# Mutating a minibinder against bacterial ferrochelatase

Target, a bacterial ferrochelatase (possibly a single domain): MYVRFSGIDPRDIDLIFSAHGVPVSLIRAGDPYQQQIEQTVALVVEAGRWQSPHRLCYQSRVGPSEWLKPSLVDAMRELASRGRRYFLVIPVSFVTEHIETLHEIDMEARLEAGRLGVTQFEMMPALNDNPKFIGCLTDLVLKNV

Starting binder, 63 residues: SDDDEEEIDSLTEALAAIYLERYKKIYGEAAVDEKLKKRIKKEIKEFLEYLFKNVRKYLYGEN

Co-folded model of the target and the binder:
């Protein structure tokens, strides 16, 4: 069963685009990933013409490495502090993580949204087949640094 | 509609150019052939179709 934002003005819903995370060191070394994701989201939002405001965040990992910010949790905390209560999270790296990984992200973010007082949190489901070809490029760079 | 399809195709081309440039940087120019270009465009188009359809469902309901 799909769950829409019933009776909610689209202007009250934040579209939170969630891209695959990368270490900050990759960006400092000049990799265009962040610029390319920003451009991708800008083009998508312009074409979509949705009334909802949007935000870009990056999936982060636990560990000693510094990862590109903001994380999904960072974005939700800022939005909630400004009184925003309706979030749609959209995975946007063109590469959907494995279903299990997205499930873990959904569960963790949904729990935090509840702690923040978010009224409705939705995460757009993964595309079933493999668009992970583009996302695998990030893994190759990380492995060979 | 035909207008939506044409806009998705135009966006697919723009996004493909962006991602192919990064692919060349990582794997070298010789790794970019017509099979890869077709695959990347197909994946981007499928993603865009999925994205626009589903965001509309969440915001406005089924159409």
């Amino acid at each position: 069963m799909y769950v829409r934002f019933s009776g909610i003005d689209p202007r009250d819903i934040d579209l939170i685009f969630s891209a695959h995370g990368v270490p900050v060191s990759l960006i400092r070394a000049g990799d265009p990933y962040q610029q390319q994701i920003e451009q991708t989201v800008a083009l998508v939002v312009e074409a979509g013409r949705w009334q909802s405001p949007h935000r870009l965040c990056y999936q982060s990992r636990v560990g000693p490495s510094e990862w590109l910010k903001p994380s999904l949790v960072d974005a939700m905390r800022e939005l909630a502090s400004r009184g925003r209560r309706y979030f749609l999270v959209i995975p946007v790296s063109f590469v959907t993580e494995h279903i299990e990984t997205l499930h873990e992200i959904d569960m963790e973010a949904r729990l935090e949204a509840g702690r923040l007082g978010v009224t409705q949190f939705e995460m757009m489901p993964a595309l079933n087949d493999n668009p992970k070809f583009i996302g695998c490029l990030t893994d190759l760079v990380l492995k060979n640094v | 509609s035909d207008d939506d399809e044409e806009e998705i195709d135009s966006l697919t081309e723009a996004l493909a150019a962006i991602y192919l440039e990064r692919y060349k940087k990582i794997y070298g120019e010789a790794a970019v052939d017509e099979k890869l270009k077709k695959r990347i465009k197909k994946e981007i188009k499928e993603f865009l179709e999925y994205l626009f359809k589903n965001v509309r469902k969440y915001l406005y309901g089924e159409n």

The binder laid two helices across a largely hydrophobic site. Helix 1 met the target's helical residues Gln36, Thr40 and Leu43, along with Leu137 and Leu140. Helix 2 ran from target Phe133, past Met124 and Trp50, to the target's amino terminus.

All structures and binding outcomes here are computed predictions, with no affinity measurements behind them. Each step mutated the incumbent, the best design up to that point.

## Step 1. Y19Q+K25N

In helix 1, binder Tyr19 hydrogen-bonded to target Thr40 and touched Phe94 and Ile134, while binder Lys25 reached target Pro32 and the Gly30 backbone. Carrying Y19Q+K25N, the binder was predicted to attach about as firmly, and the incumbent stayed. Neither new residue kept a steady contact, suggesting that the original interactions were dispensable.

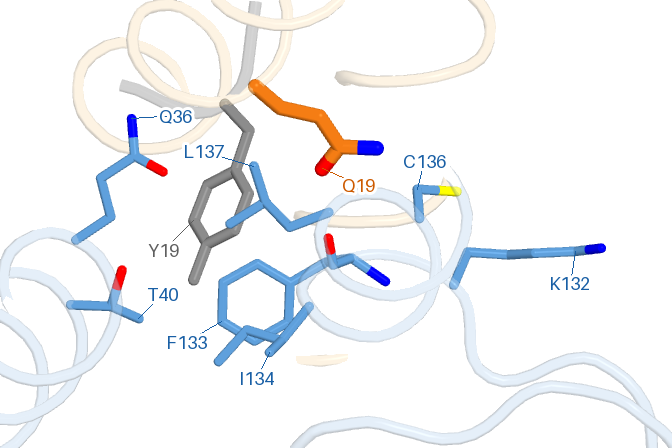
Y19Q near target Thr40, Phe133 and Ile134, with the old side chain gray, the new one orange and target residues blue. In every panel, a dashed line is a polar contact in that particular model; the discussion ignores those that don't recur across predictions.

## Step 2. E62Y

Binder Glu62, in the terminal loop, only grazed target Tyr2. Variant E62Y was predicted to preserve affinity and was not retained. The tyrosine found no lasting partner, probably because a loose chain end gave the ring little support.

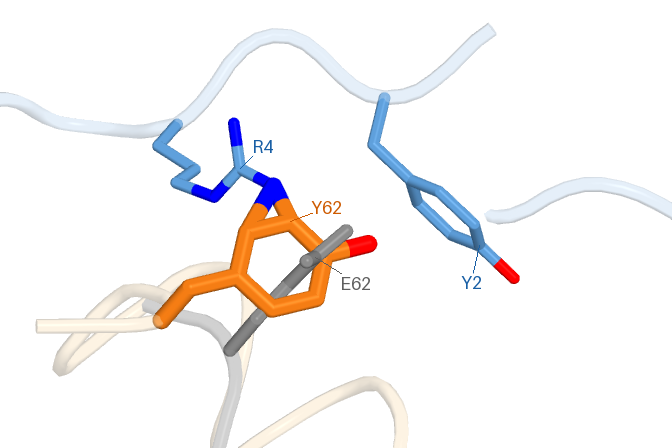
E62Y near target Tyr2 and Arg4.

## Step 3. L11Y

Binder Leu11, early in helix 1, rested against target Leu43 and Val44. The computed verdict on L11Y was an equivalent binder, so leucine stayed. The tyrosine touched target Leu43 and Ala47 and hydrogen-bonded to Glu46, but left Val44. The new interactions may merely have replaced the old.

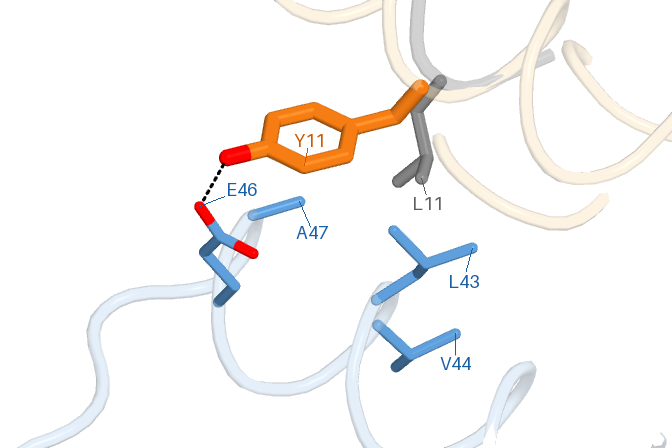
L11Y beside target Leu43, Val44, Glu46 and Ala47.

## Step 4. K57D

Binder Lys57, late in helix 2, lay against target Tyr2 and formed a backbone hydrogen bond to it. With K57D, the binder was expected to hold with similar firmness, and the incumbent stood. Aspartate lost both interactions and only brushed target Arg4, so the lysine apparently contributed little.

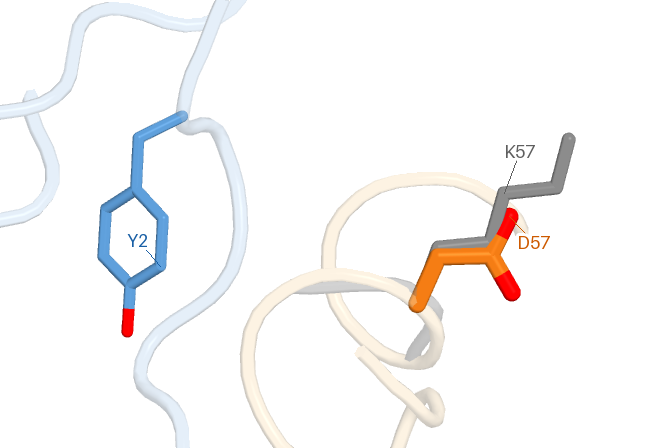
K57D beside target Tyr2.

## Step 5. E49R

Binder Glu49, in helix 2, had no steady partner on the target. E49R was classed as affinity-preserving in the prediction and was set aside. Arginine found no partner either, which probably explains why reversing the charge mattered so little.

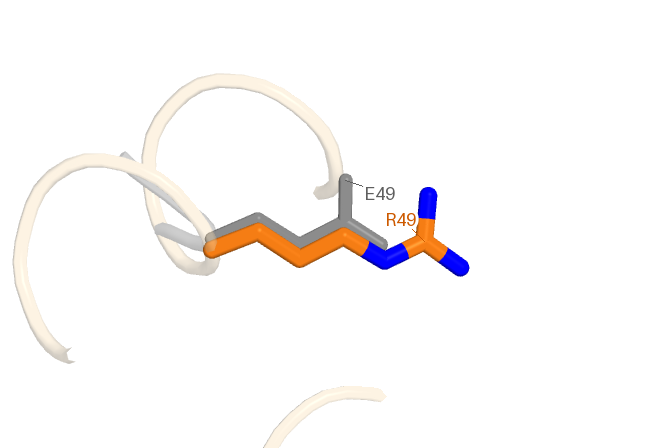
E49R, with no target residue near enough to be drawn.

## Step 6. I44M

Binder Ile44, in helix 2, contacted target Ile134. For I44M the modelled verdict was a comparable binder, leaving the incumbent in place. Methionine leaned on target Phe133 instead, apparently exchanging one hydrophobic contact for another of similar worth.

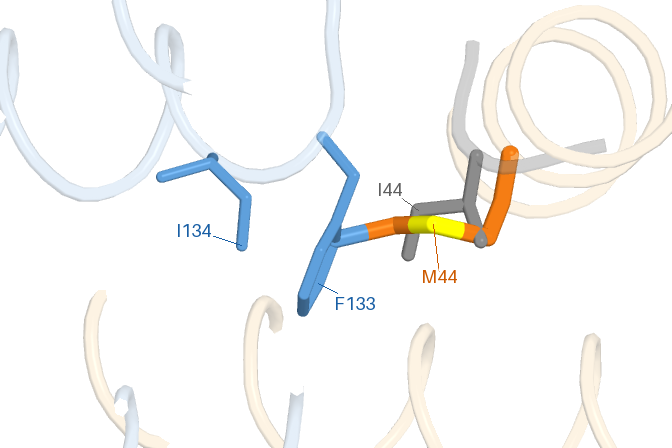
I44M beside target Phe133 and Ile134.

## Step 7. R22A

Binder Arg22, in helix 1, formed a salt bridge with target Asp31 and lay against Tyr33 and Gln36. Carrying R22A, the binder was predicted to attach less firmly, and the mutation was rejected. Alanine scarcely reached target Gln36 and Leu140. The likely cost was losing both the charge pair and the long side chain's packing.

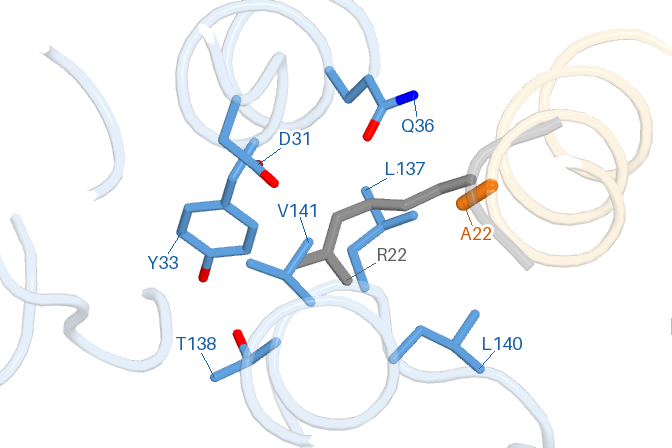
R22A among target Asp31, Tyr33, Gln36 and Leu140.

## Step 8. Y60F

Binder Tyr60, at the end of helix 2, touched target Pro10 and hydrogen-bonded through its backbone to Arg4. Variant Y60F left predicted affinity about level and was not adopted. Phenylalanine kept both interactions, so the hydroxyl seemed unnecessary.

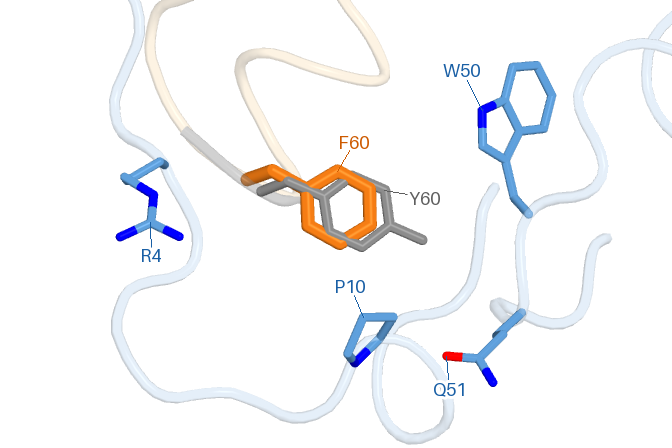
Y60F near target Arg4, Pro10 and Trp50.

## Step 9. L36V+E46K

In helix 2, binder Leu36 touched target Phe133, and binder Glu46 just reached target Leu127. The pair L36V+E46K was computed to give an equivalent binder, and the incumbent remained. Lys46 settled against target Leu127 and formed a salt bridge with Asp129, while Val36 lost contact. Gain and loss may have cancelled, or both may have been small.

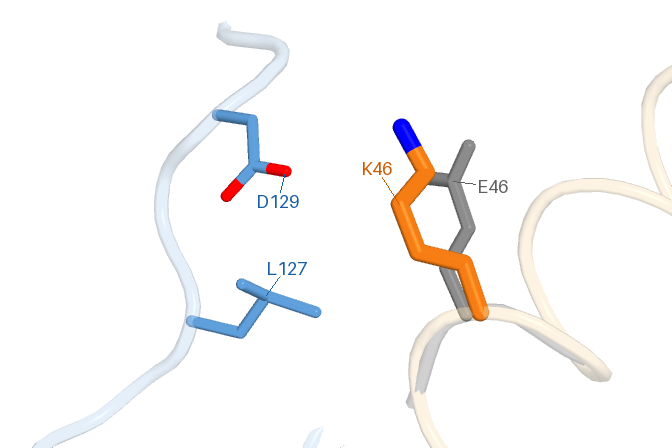
E46K beside target Leu127 and Asp129.

## Step 10. L11A+A14K

Binder Leu11 contacted target Leu43 and Val44, whereas binder Ala14, a turn further along helix 1, had no steady contact. Carrying L11A+A14K, the binder was predicted to attach more firmly and became the incumbent.

Ala11 only skimmed target Leu43 and Ala47, and Lys14 now lay against Leu43, presumably through its hydrocarbon stem. Further along, binder Arg22 gained target Val141 and binder Ile26 gained Asn144. Moving bulk by one turn may have seated the helix better, but neither mutation was tested alone.

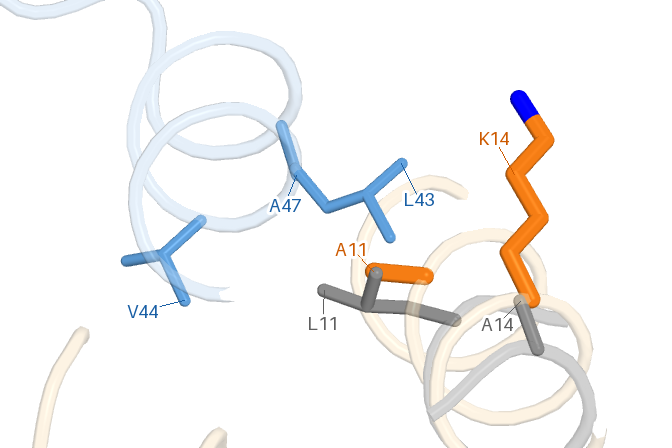
L11A+A14K beside target Leu43, Val44 and Ala47.

## Step 11. E7K+V55L

Binder Glu7, in helix 1, touched target Ala47 and formed a salt bridge with Arg49. Binder Val55, in helix 2, rested on target Trp50. Variant E7K+V55L was predicted to lower affinity and was discarded.

Lys7 kept Ala47 but placed a positive charge near Arg49. Leu55 reached more widely, to target Leu15, Trp50, Ile90 and Met124. Charge repulsion was a plausible cause, although crowding by the leucine could not be excluded.

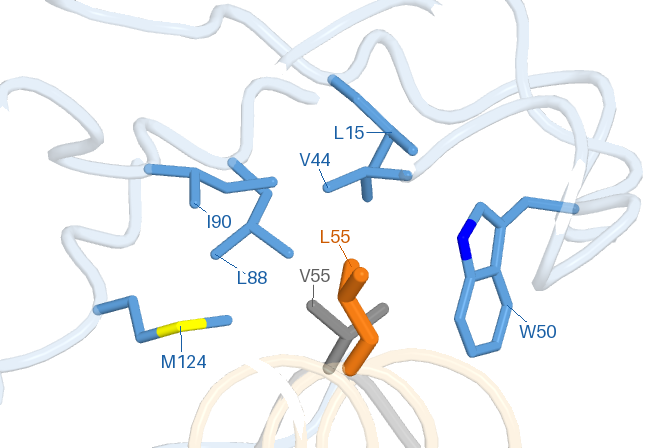
V55L among target Leu15, Trp50, Ile90 and Met124.

## Step 12. Y50F

Binder Tyr50, in helix 2, lay along the target loop from Pro125 to Leu127 and hydrogen-bonded to its backbone. The predicted verdict on Y50F was an equivalent binder, so tyrosine stayed. Phenylalanine lost the hydrogen bonding but covered Met124 through Leu127, suggesting that the ring mattered more than the hydroxyl.

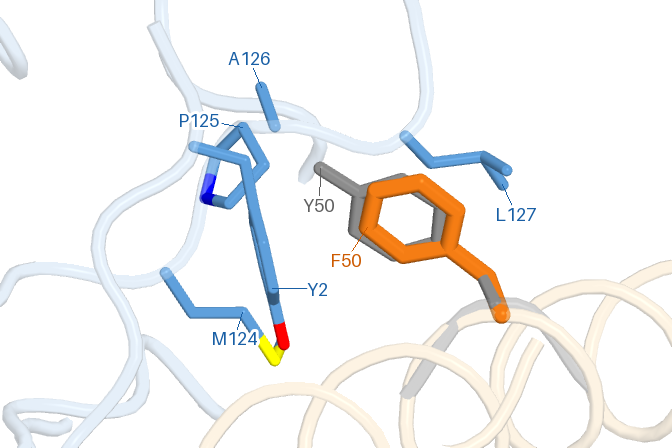
Y50F along target Met124, Pro125, Ala126 and Leu127.

## Step 13. L15I

Binder Leu15, in helix 1, sat against target Thr40 and Leu43. With L15I, the binder was expected to hold more firmly, and this variant became the incumbent. Isoleucine touched the same residues, so the contacts did not explain the gain. Its branch near the backbone may have fitted this surface more closely.

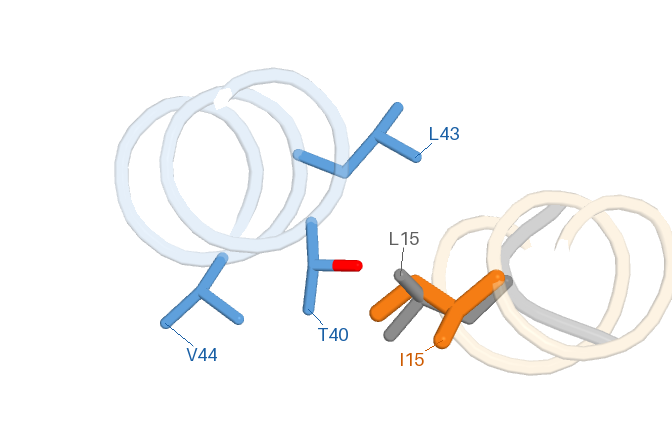
L15I beside target Thr40, Leu43 and Val44.

## Step 14. Y50F+V55I

Binder Tyr50 covered target Met124 through Leu127, hydrogen-bonding to the Pro125 backbone, and binder Val55 touched target Trp50 and Met124. Variant Y50F+V55I was modelled as affinity-preserving and was not kept. Phe50 retained the packing without the bond, while Ile55 kept Trp50 and traded Met124 for Ile90. Both hydrophobic patches apparently remained adequately covered.

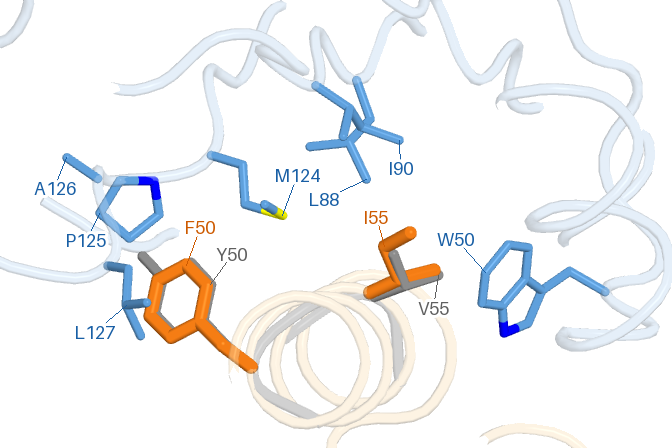
Y50F+V55I near target Trp50, Ile90, Met124 and Pro125.

## Step 15. L36T

Binder Leu36, in helix 2, no longer had a steady target contact in this incumbent. L36T was judged a comparable binder in the prediction, and nothing was carried forward. Threonine also stayed clear of the target, which probably made the added polarity harmless.

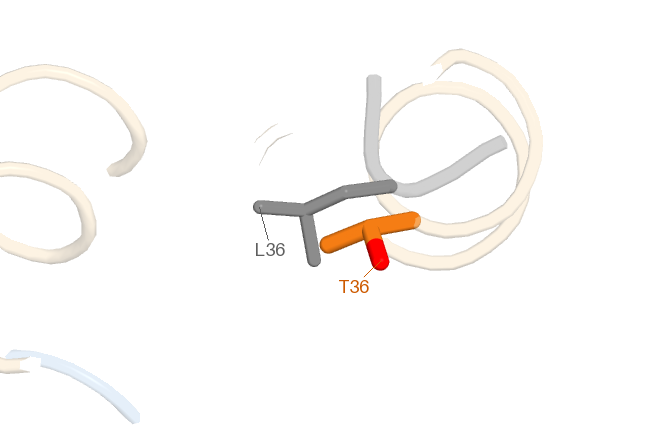
L36T, with no target residue within drawing range.

## Step 16. K25Q+V55I

Binder Lys25 by now lacked a steady partner, while binder Val55 contacted target Trp50 and Met124. Carrying K25Q+V55I, the binder was predicted to attach with much the same firmness, and the incumbent stood. Gln25 remained unengaged. Ile55 reached target Ile90, but it left Met124 and binder Leu51 lost target Val44 and Trp50, so the packing seemed redistributed rather than improved.

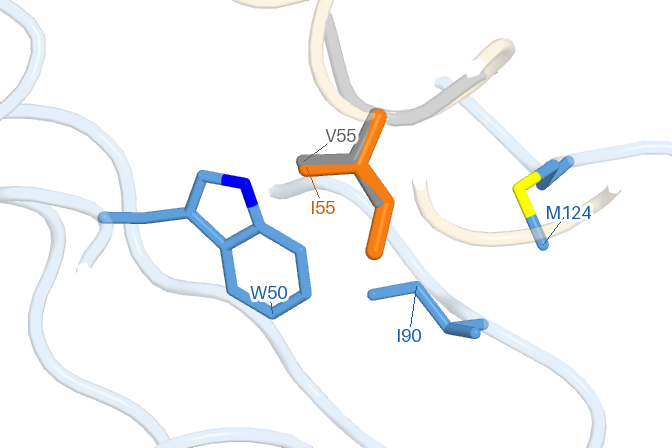
V55I among target Trp50, Ile90 and Met124.

## Step 17. K14H+R22L

Binder Lys14 rested on target Leu43. Binder Arg22 paired with target Asp31, hydrogen-bonded to Gln36 and touched Pro32 and Val141. Variant K14H+R22L was predicted to lower affinity sharply and was rejected.

His14 still contacted Leu43, but Leu22 made only glancing contact with target Gln36 and Leu137. Together with step 7, this pointed to the loss of arginine's charge and reach, though histidine may have added to the damage.

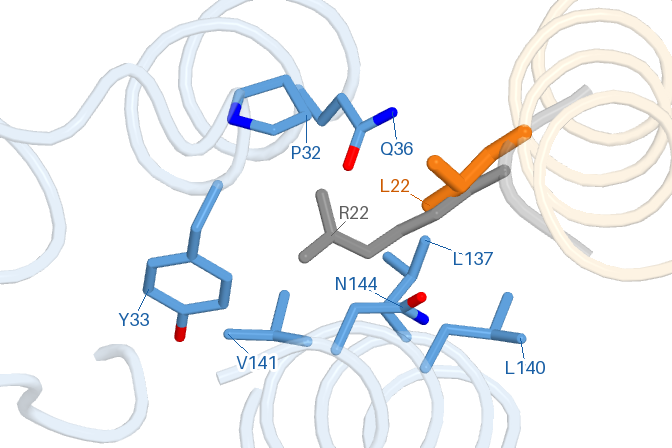
R22L among target Pro32, Gln36, Leu137 and Val141.

## Step 18. Y19R+V55I

Binder Tyr19 now lay against target Phe133 and Leu137, and binder Val55 against target Trp50 and Met124. The computed verdict on Y19R+V55I was an equivalent binder, so the incumbent was retained. Arg19 hydrogen-bonded to the backbone of target Ile134 and Gly135, and Ile55 added target Ile90. As in step 1, an aromatic ring at position 19 appeared optional.

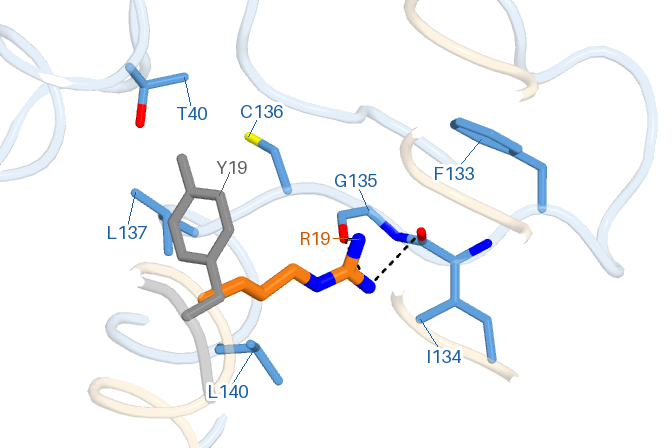
Y19R near target Phe133, Ile134, Gly135 and Leu137.

## The resulting design

The best design came from step 13 and carried L11A+A14K+L15I. It was predicted to bind better than the starting binder, with a confidently modelled interface.

Final binder: SDDDEEEIDSATEKIAAIYLERYKKIYGEAAVDEKLKKRIKKEIKEFLEYLFKNVRKYLYGEN

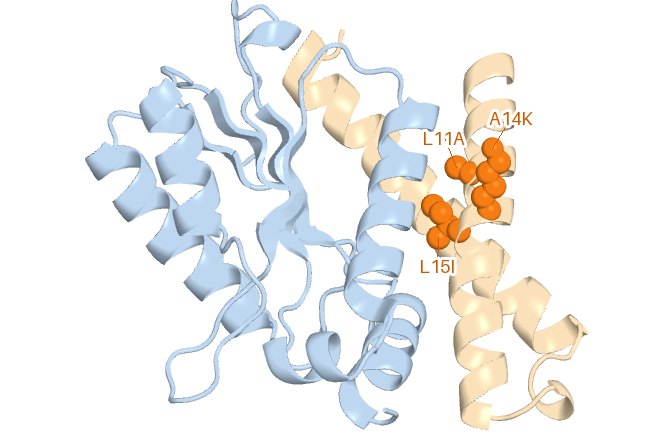
The final complex, with the target pale blue, the binder pale orange and the side chains that differ from the start as orange spheres.

## What the target wants from a binder

The predictions favored arginine at binder position 22, long enough to pair with target Asp31 and hydrogen-bond to Gln36. Around target Thr40 and Leu43, they favored isoleucine at binder position 15 and the combination of a small Ala11 with a long Lys14. Binder Glu7 complemented target Arg49, although its contribution was never isolated.

Helix 2 supplied broad hydrophobic coverage. Binder position 50 accepted either tyrosine or phenylalanine against the target's Met124 to Leu127 loop, position 55 valine or isoleucine against Trp50, and position 60 either aromatic residue against Pro10. Binder Phe47, Leu51, Phe52, Tyr58 and Leu59 also lined the interface, but were never mutated.

The predictions argued against short, uncharged replacements for binder Arg22 and, less certainly, against lysine facing target Arg49 or leucine at binder position 55. The substitutions tried at binder positions 19, 25, 36, 44, 46, 49, 57 and 62 brought no clear predicted benefit, even when they created a hydrogen bond or salt bridge.